Side-chain replacements in an antibody Fv against a Palleronia AsnC family protein

The target is an AsnC family protein from Palleronia, possibly a single domain of it: MMNCVFIHLRCRPGSTYRVADALALKELHSELYSTSGDWDLLMKVYIPEGQDVGRFINDNFLDIEDIERSLTTLTFKAF

The starting Fv, with heavy and light chains each numbered sequentially: VH: EVQLQQSGAELVKPGASVKLSCTASGFDIFYYPIHWVKQRPEQGLEWIGRINPYNGIIRYDPKFQGKATITADTSSNSAYLQVSSLTSEDTAVYYCARLGSTTLGMHYWGQGTSVTVSS VL: DIQMTQTTSSLSASLGDRVTISCRASQDIGERLNWYQQKPDGTVKLLIYYASTLQSGVPSRFSGSGSGTDYSLTISNLEQEDVATYFCQQLSVSLVTFGGGTKLEIK

Predicted complex (target, then binder):
């Protein structure tokens, strides 16, 4: 069983596609998009139940230098 | 320390199959795709494919589709490459490799497994 | 399909020389280009990733450059330990392709 989370990322100016390539090559995401507005990327991730969600995200996604900010949105129920 | 340890050299007959192993230590293969690379004697490197145990997706270079089969067993922290219908063209060293955590390249390599196809 | 071409299959240079190895992609690869060193014993080492980023622990005499379809690896102040075959590689989620390699020898 896996939990779905959404991660917004703001990247250093000019680095968005490099960050996207690095995230894509990890192949831990379900979907990854470039977005308009206050964020540069939106990533959908399924995390195994029993994992520490915060640690999992920090250890697997947020170690990339050009990520300046992130916002994780937890989900509780899909309809 | 991240390491990829490969199985020993193989001497096999034409028409047979061989299954090579790549055992990871220092990380969990569930979270890291394992790549396979072929090198024929005195030739360059050729990407065979990769397996992602996290989502179960396996990708092959079209050249190896139907020739190579990549699998993984997360309980033994191992990936496998099977090469079928062996010919002299399959005589090669086979490497497994993993990307670095923050790099966009294959930072970790196994030592290689030599496969010799002869009658 | 993406093809990676290293037109120089071997080259010979002297200690202390500056050596440039070229790699051409059949289409724009967006700097998704890596360089590897393979020693004569078969050991493979990542040198450069994403066209120009030096891998940790790699001597600074190695550098990468290029964009679009044309890329190069430069070795400044050539040393004996640099005797190896050098491979470029395009690496993306959809496909991974190596160049044919350039063997470097010391005169």
């Amino acid at each position: 069983m896996m939990n779905c989370v959404f991660i917004h990322l703001r990247c250093r100016p000019g680095s968005t596609y490099r960050v996207a390539d690095a995230l894509a090559l990890k192949e831990l995401h379900s979907e990854l998009y470039s977005t308009s507005g206050d964020w540069d990327l939106l990533m959908k991730v399924y995390i195994p139940e029993g994992q520490d969600v915060g640690r999992f995200i920090n250890d697997n996604f947020l170690d990339i230098e050009d990520i300046e900010r992130s916002l994780t949105t937890l989900t509780f129920k899909a309809f | 320390e991240v390491q990829l340890q490969q199985s020993g050299a193989e001497l096999v007959k034409p028409g047979a199959s061989v299954k090579l192993s790549c055992t990871a230590s220092g990380f969990d293969i569930f979270y890291y795709p394992i790549h396979w690379v072929k090198q024929r004697p005195e030739q360059g490197l050729e990407w065979i494919g990769r397996i992602n145990p996290y989502n179960g997706i396996i990708r092959y270079d079209p050249k190896f589709q139907g020739k190579a089969t990549i699998t993984a067993d997360t309980s033994s922290n191992s990936a496998y490459l099977q090469v079928s219908s062996l010919t002299s063209e399959d005589t090669a060293v086979y490497y497994c490799a993993r990307l670095g955590s923050t790099t966009l390249g294959m930072h970790y390599w196994g030592q290689g497994t030599s496969v010799t196809v002869s009658s | 399909d993406i093809q990676m071409t290293q037109t120089t299959s071997s080259l010979s240079a002297s200690l202390g020389d500056r050596v440039t190895i070229s790699c051409r992609a059949s289409q724009d690869i967006g700097e998704r280009l890596n360089w590897y060193q393979q020693k004569p014993d078969g050991t493979v080492k990542l040198l450069i990733y994403y066209a120009s980023t030096l891998q940790s622990g790699v001597p600074s005499r190695f550098s990468g450059s290029g964009s679009g379809t044309d890329y190069s690896l430069t070795i400044s102040n050539l040393e004996q330990e640099d005797v190896a075959t050098y491979f470029c590689q395009q690496l993306s989620v959809s496909l991974v392709t190596f160049g044919g390699g350039t063997k470097l020898e010391i005169k």

Every structure and binding outcome here comes from computational prediction, not measurement.

1. Heavy Y31Q with light V93K gives a far poorer predicted binder than the starting design, our first baseline. There, heavy Tyr31 hydrogen-bonds to target Gln51 and rests against Phe56, while light Val93 meets target Ala24 and Leu25. Placing polar side chains against these greasy surfaces may be costly, but the variant has no reliable pose to inspect.

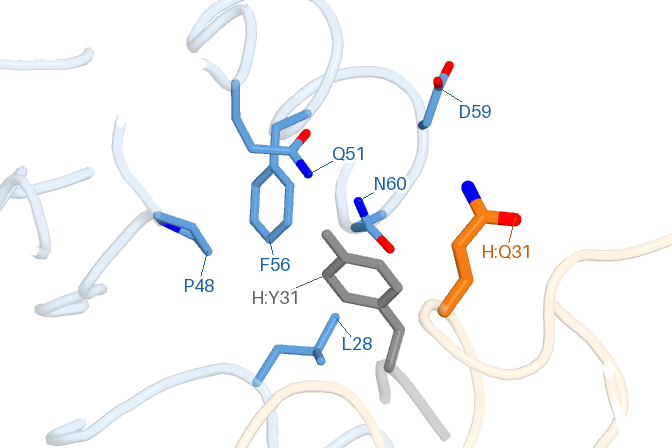
Heavy Y31Q near target Gln51 and Phe56, with the old side chain gray, the new one orange and target residues blue. Dashes in these pictures mark polar contacts in a single prediction; a bond that most other predictions lack is treated as absent in the text.

2. Pairing heavy L104Q with light L91F also yields a much poorer predicted binder. In the baseline, both leucines lie against target Leu25, and heavy Leu104 also reaches Asp21 and Ala22. Glutamine adds polarity and phenylalanine adds bulk at this shared helical patch. Either could disturb it, and the model cannot place the variant with confidence.

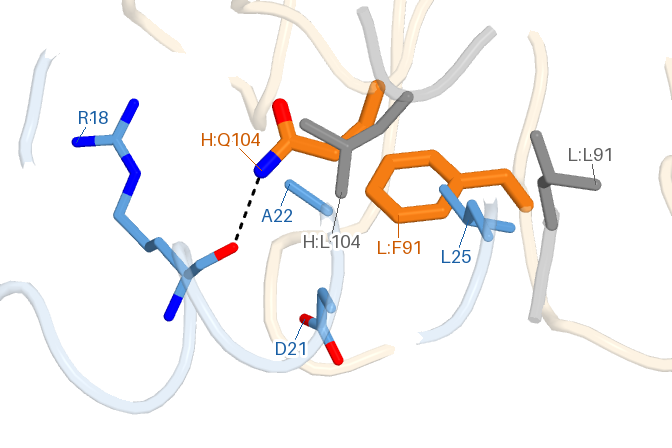
Heavy L104Q and light L91F beside target Asp21, Ala22 and Leu25.

3. With heavy N55R and light S92T, the Fv is a better predicted binder. Heavy Asn55 only grazes target Glu27, whereas the longer arginine lies against His29 and hydrogen-bonds to its backbone. Light position 92 just brushes target Leu25 before and after, so the arginine is the likelier contributor, though it is not tested alone. Both replacements enter the baseline.

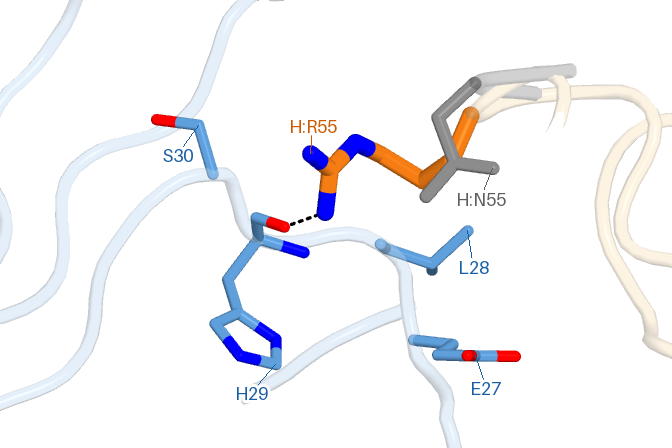
Heavy N55R beside target Glu27, Leu28 and His29.

4. Heavy R50N and heavy L104F make a far poorer predicted binder. Heavy Arg50 forms a salt bridge with target Glu27, which the short, neutral asparagine cannot supply. Heavy Arg59 takes up a bridge to that glutamate, evidently without rescuing the design. Heavy Phe104 keeps the leucine's target partners, so the contacts point toward position 50, although the ring's bulk may also matter.

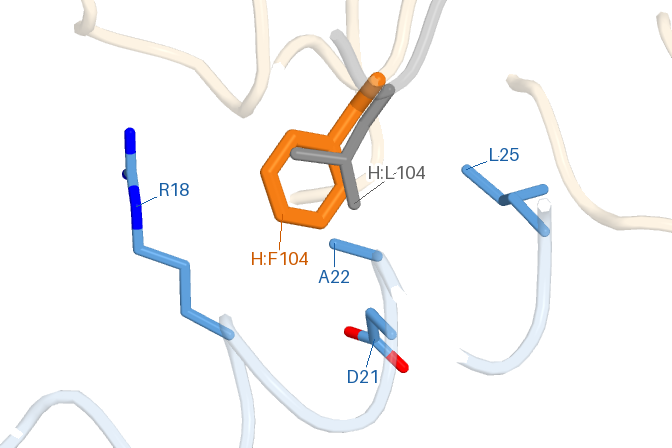
Heavy L104F against target Asp21, Ala22 and Leu25.

5. The variant carrying heavy Y31V and heavy R55G is a poorer predicted binder. Heavy Val31 still touches target Phe56 and adds Leu28, but has no hydroxyl to offer Gln51. Glycine gives up the arginine's hold on target His29. Heavy Phe30 now meets target Pro48, yet the added nonpolar contact apparently does not repay the lost hydrogen bonds.

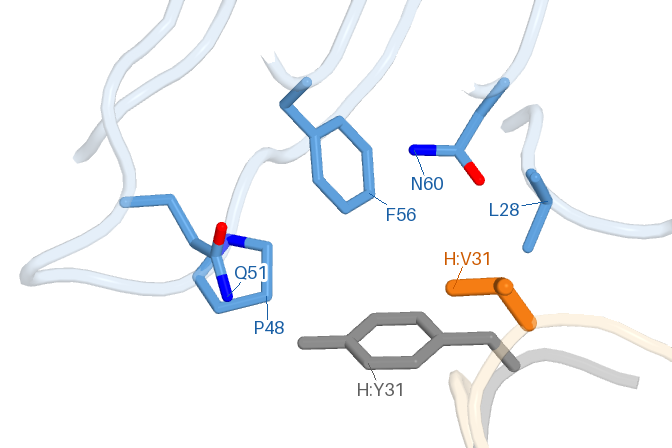
Heavy Y31V near target Leu28, Gln51 and Phe56.

6. Combining heavy Y54R, heavy R55A and light Y50R produces a poorer predicted binder, in a different pose. Heavy Tyr54 in CDR-H2 normally nestles among target Leu28, Pro48 and Phe56. Arginine leaves this hydrophobic patch, bonding to the Asp59 backbone and approaching the like-charged Lys26, while heavy Ala55 moves onto Leu28 and Phe56. Light Arg50 bridges to target Asp21 but loses the tyrosine's packing on Arg18 and Asp21.

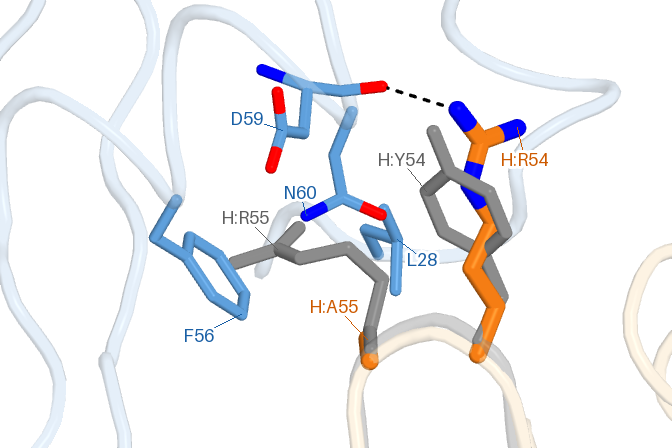
Heavy Y54R and R55A near target Leu28, Phe56 and Asp59, with the old binder laid onto the new pose.

7. A far poorer predicted binder results from heavy R55Y, heavy S101D and light L91Y. The round replaces the arginine that holds target His29, adds an acid where the heavy Ser101 backbone bonds to target Lys26, and puts a large ring where light Leu91 meets target Leu25. No dependable pose emerges, so the cause remains open.

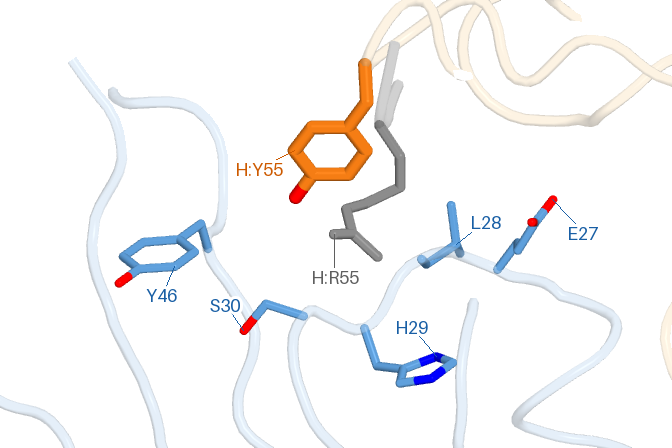
Heavy R55Y near target Glu27 and His29, with the variant laid onto the earlier design's pose.

8. Heavy Y32H, Y54F and T103G together give a better predicted binder. Heavy Phe54 keeps the packing on target Leu28, Pro48 and Phe56 while dropping the hydrogen bond to the Tyr46 backbone, suggesting that the ring matters more than the hydroxyl. Heavy His32 makes no lasting contact. With glycine at heavy 103, CDR-H3 resettles: heavy Leu104 trades target Leu25 for Arg18, and heavy Thr102 leaves target Asp63. The credit cannot be divided, and all three are carried forward.

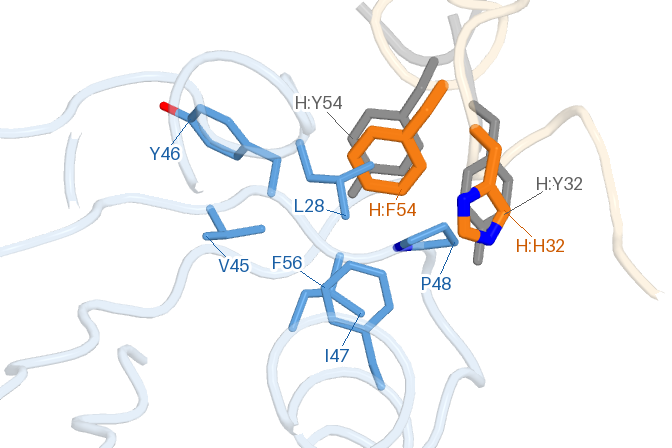
Heavy Y54F and Y32H, shown with target Leu28, Tyr46, Pro48 and Phe56.

9. Heavy Y31W and S101G, joined by light Y50N and L91N, leave a much poorer predicted binder. All four positions touch the target in the baseline. The light asparagines offer less surface to target Arg18, Asp21 and Leu25, glycine has no side chain for Asp63, and tryptophan may not fit beside Gln51 and Phe56. These remain guesses, since the docking is uncertain.

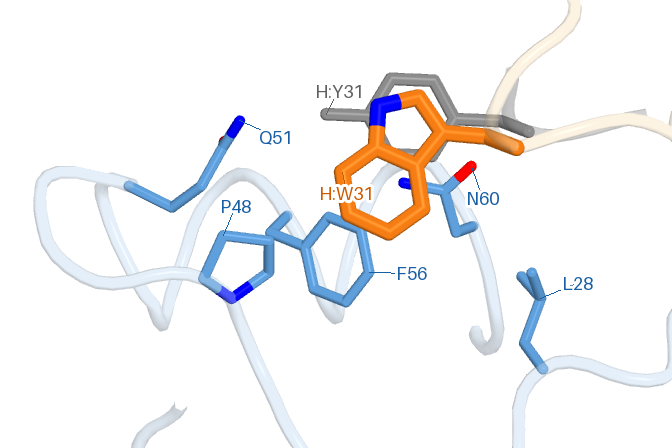
Heavy Y31W near target Gln51 and Phe56.

10. After heavy S101D and light T53S, the Fv is about as good a predicted binder as the baseline, which stays. Light Ser53 preserves the hydrogen bond to target Arg18, so a hydroxyl seems sufficient there. Heavy Asp101 loses the backbone bond to target Lys26 and sits near the like-charged Asp63, a tolerance the contacts do not explain. It does suggest that S101D alone did not cause the drop in round 7.

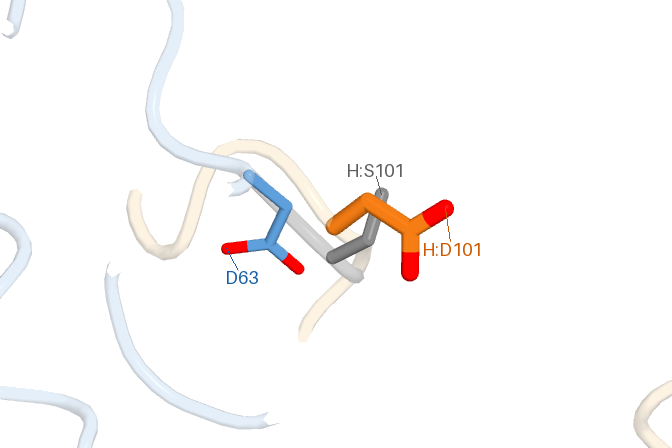
Heavy S101D beside target Asp63.

11. Heavy P33S and N52D with light Y50W and T53N amount to a far poorer predicted binder. Heavy Asn52 hydrogen-bonds to both the backbone and side chain of target Glu27. Aspartate has a similar shape but lacks the donor group and brings a repelling charge. Light Trp50 keeps its packing without the bond to target Asp21, light Asn53 only skims target Arg18, and heavy Ser33 drifts out of contact.

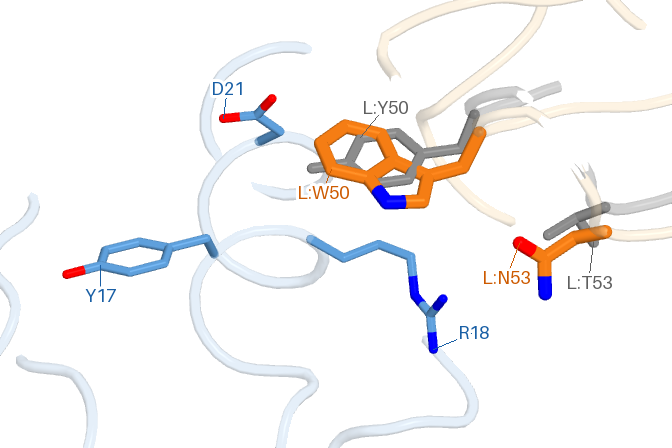
Light Y50W and T53N near target Arg18 and Asp21.

12. Heavy N52Y plus light Y50E is likewise a far poorer predicted binder. Heavy Tyr52 abandons target Glu27 for Lys26, Leu28 and Asn60. The neighboring contacts shift too: heavy Tyr31 loses target Gln51 and Phe56, and heavy Phe54 loses target Pro48, as though the larger residue displaces the loops. Light Glu50 meanwhile exchanges a hydrogen bond to target Asp21 for likely charge repulsion.

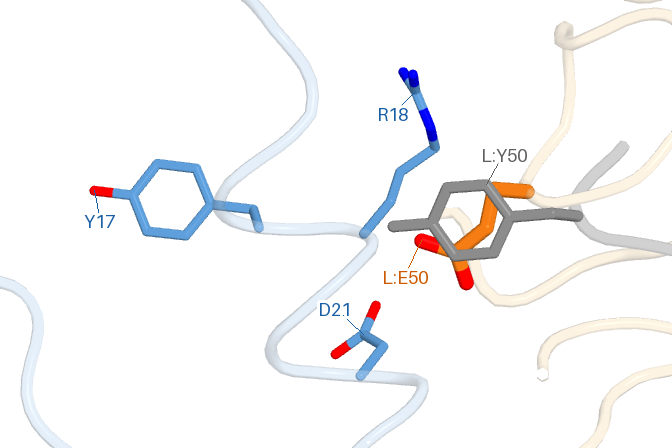
Light Y50E near target Arg18 and Asp21.

13. Introducing heavy F54L, I57S and L99P along with light R32Q makes the Fv a much poorer predicted binder, with no trustworthy pose. Leucine removes the ring from the target's Leu28, Pro48 and Phe56 patch, and glutamine cannot form light Arg32's salt bridge to target Asp21. Proline may distort CDR-H3 where heavy Leu99 meets target Leu25. Heavy Ile57 only grazes target Glu27, making it a weaker suspect.

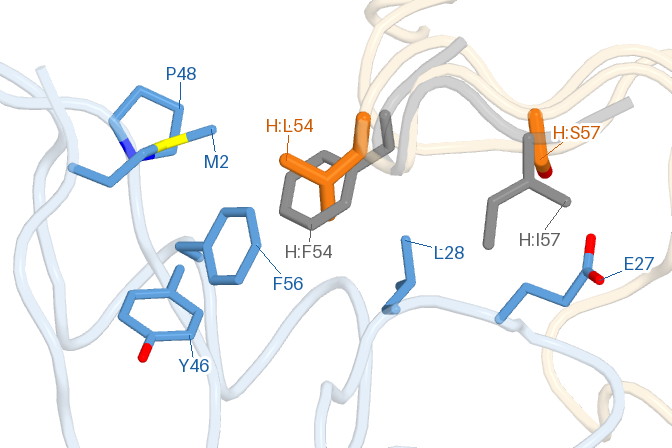
Heavy F54L and I57S near target Glu27, Leu28, Pro48 and Phe56.

14. Heavy N52T, G103S and L104A give a comparable predicted binder and are not kept. Threonine, small and neutral, still hydrogen-bonds to the side chain of target Glu27. Heavy Ala104 gives up packing on target Arg18, Asp21 and Ala22, and heavy Ser103 makes no lasting contact, but heavy Pro33 and Thr102 pick up target Lys26 and Asp63. A large side chain thus seems dispensable at heavy 104 in this setting.

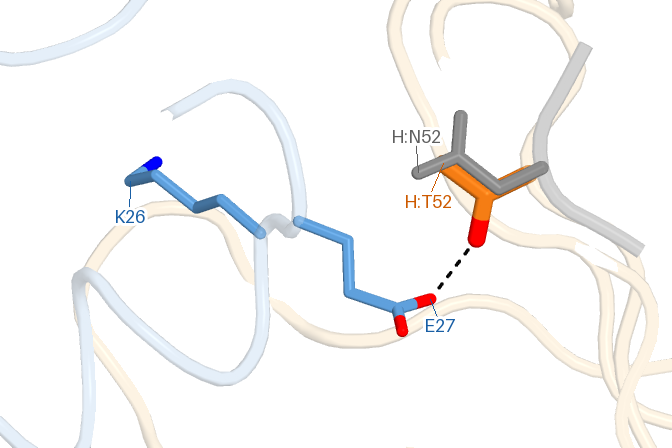
Heavy N52T beside target Lys26 and Glu27.

15. With heavy F54V, R55N and T102I and light R32N, the result is a far poorer predicted binder. Heavy Val54 no longer reaches target Pro48, heavy Asn55 loses target His29, and light Asn32 cannot bridge to target Asp21. Heavy Tyr31 also slips off target Gln51 and Phe56. Heavy Ile102 gains target Glu65, apparently little compensation for shortening several interface side chains.

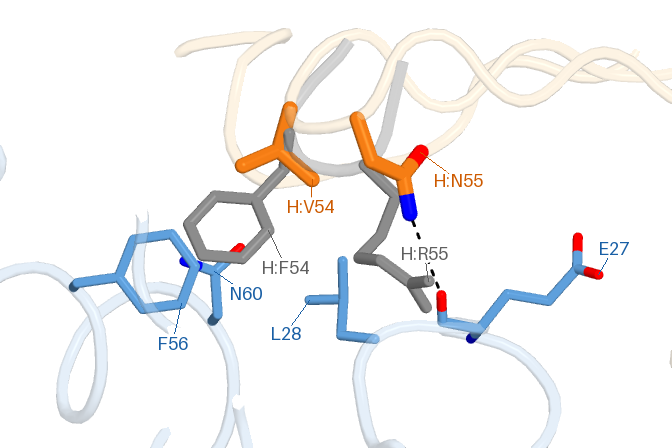
Heavy F54V and R55N near target Glu27, Leu28 and Phe56, with the old binder laid onto the new pose.

16. Heavy N52R and L99I alongside light Y50R and V93Y produce a far poorer predicted binder. Both arginines face target acids, but only light Arg50 forms a salt bridge, to Asp21, while heavy Arg52 loses the side-chain bond to Glu27. Heavy Ile99 and light Tyr93 both let go of target Leu25. Complementary charge probably cannot make up for a worse fit.

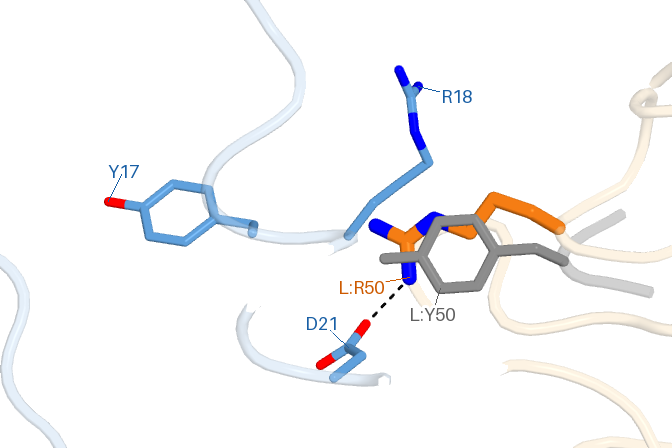
Light Y50R near target Arg18 and Asp21.

17. Heavy L99Y with light Y49D is neither a better nor a poorer predicted binder, so the baseline stands. Heavy Tyr99 retains contact with target Leu25, which may be why it is tolerated where isoleucine may not be. Light Asp49, in the framework, turns a glancing contact with target Arg18 into a salt bridge, with no net gain for the pair.

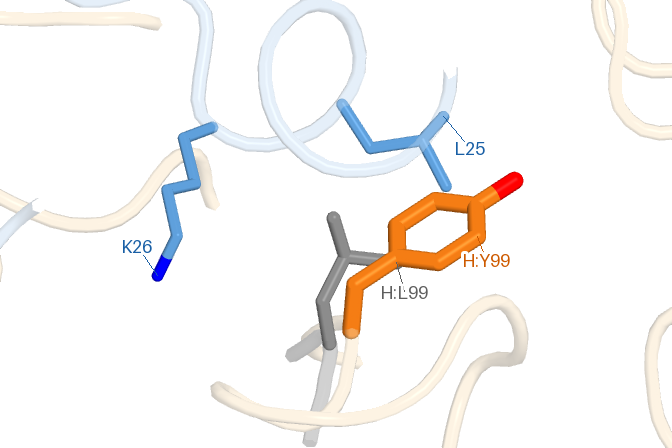
Heavy L99Y beside target Leu25 and Lys26.

18. Heavy G56D and H107A with light G30S and Y49R yield a better predicted binder, and all four are adopted. Only light Arg49 engages the target, forming a salt bridge with Glu65 despite lying near the like-charged Arg18. That bridge is the visible explanation, but the other replacements could help indirectly by shaping the loops.

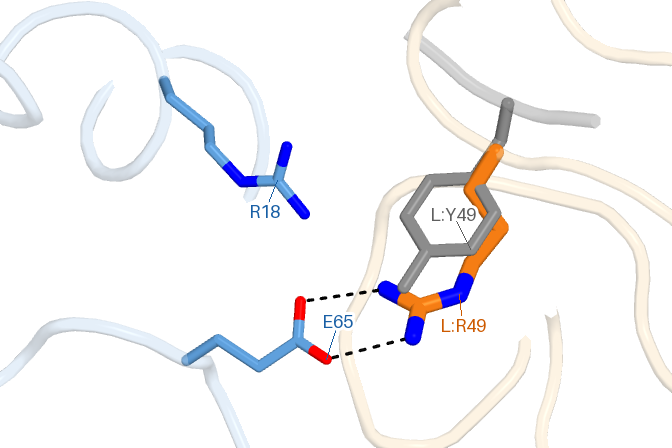
Light Y49R with target Arg18 and Glu65.

The best design overall is that of round 18, a far better predicted binder than the start, with a confidently modelled interface. It carries heavy Y32H, Y54F, N55R, G56D, T103G and H107A, and light G30S, Y49R and S92T.

Its sequence is: VH: EVQLQQSGAELVKPGASVKLSCTASGFDIFYHPIHWVKQRPEQGLEWIGRINPFRDIIRYDPKFQGKATITADTSSNSAYLQVSSLTSEDTAVYYCARLGSTGLGMAYWGQGTSVTVSS VL: DIQMTQTTSSLSASLGDRVTISCRASQDISERLNWYQQKPDGTVKLLIRYASTLQSGVPSRFSGSGSGTDYSLTISNLEQEDVATYFCQQLTVSLVTFGGGTKLEIK

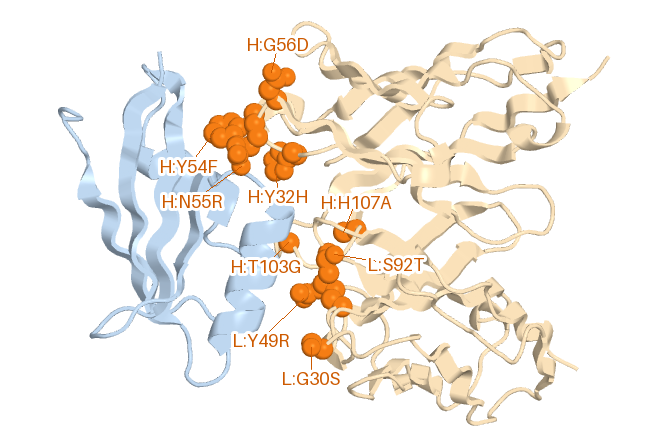
The whole final complex, with the target pale blue, the binder pale orange and side chains that differ from the start as orange spheres.

Since replacements come in groups, the lessons for single positions are inferences. On the heavy chain, the predictions favor an aromatic ring at 54 for target Leu28, Pro48 and Phe56, with Tyr31 alongside bonding to Gln51. They favor heavy Arg55 for target His29, and for target Glu27, heavy Arg50 plus a small, neutral hydrogen-bond donor at heavy 52. Target Leu25 is best served by nonpolar contact from heavy Leu99 (or tyrosine), light Leu91 and light Val93.

On the light chain, the predictions also favor Arg32 and Tyr50 at target Asp21, a hydroxyl at 53 for target Arg18, and Arg49 reaching target Glu65. Heavy 101, 103 and 104 allow some variation. The predictions argue against charged or bulky residues at heavy 52, nonaromatic ones at heavy 54, rings or polar groups at light 91, and replacing light Tyr50, even to gain a salt bridge.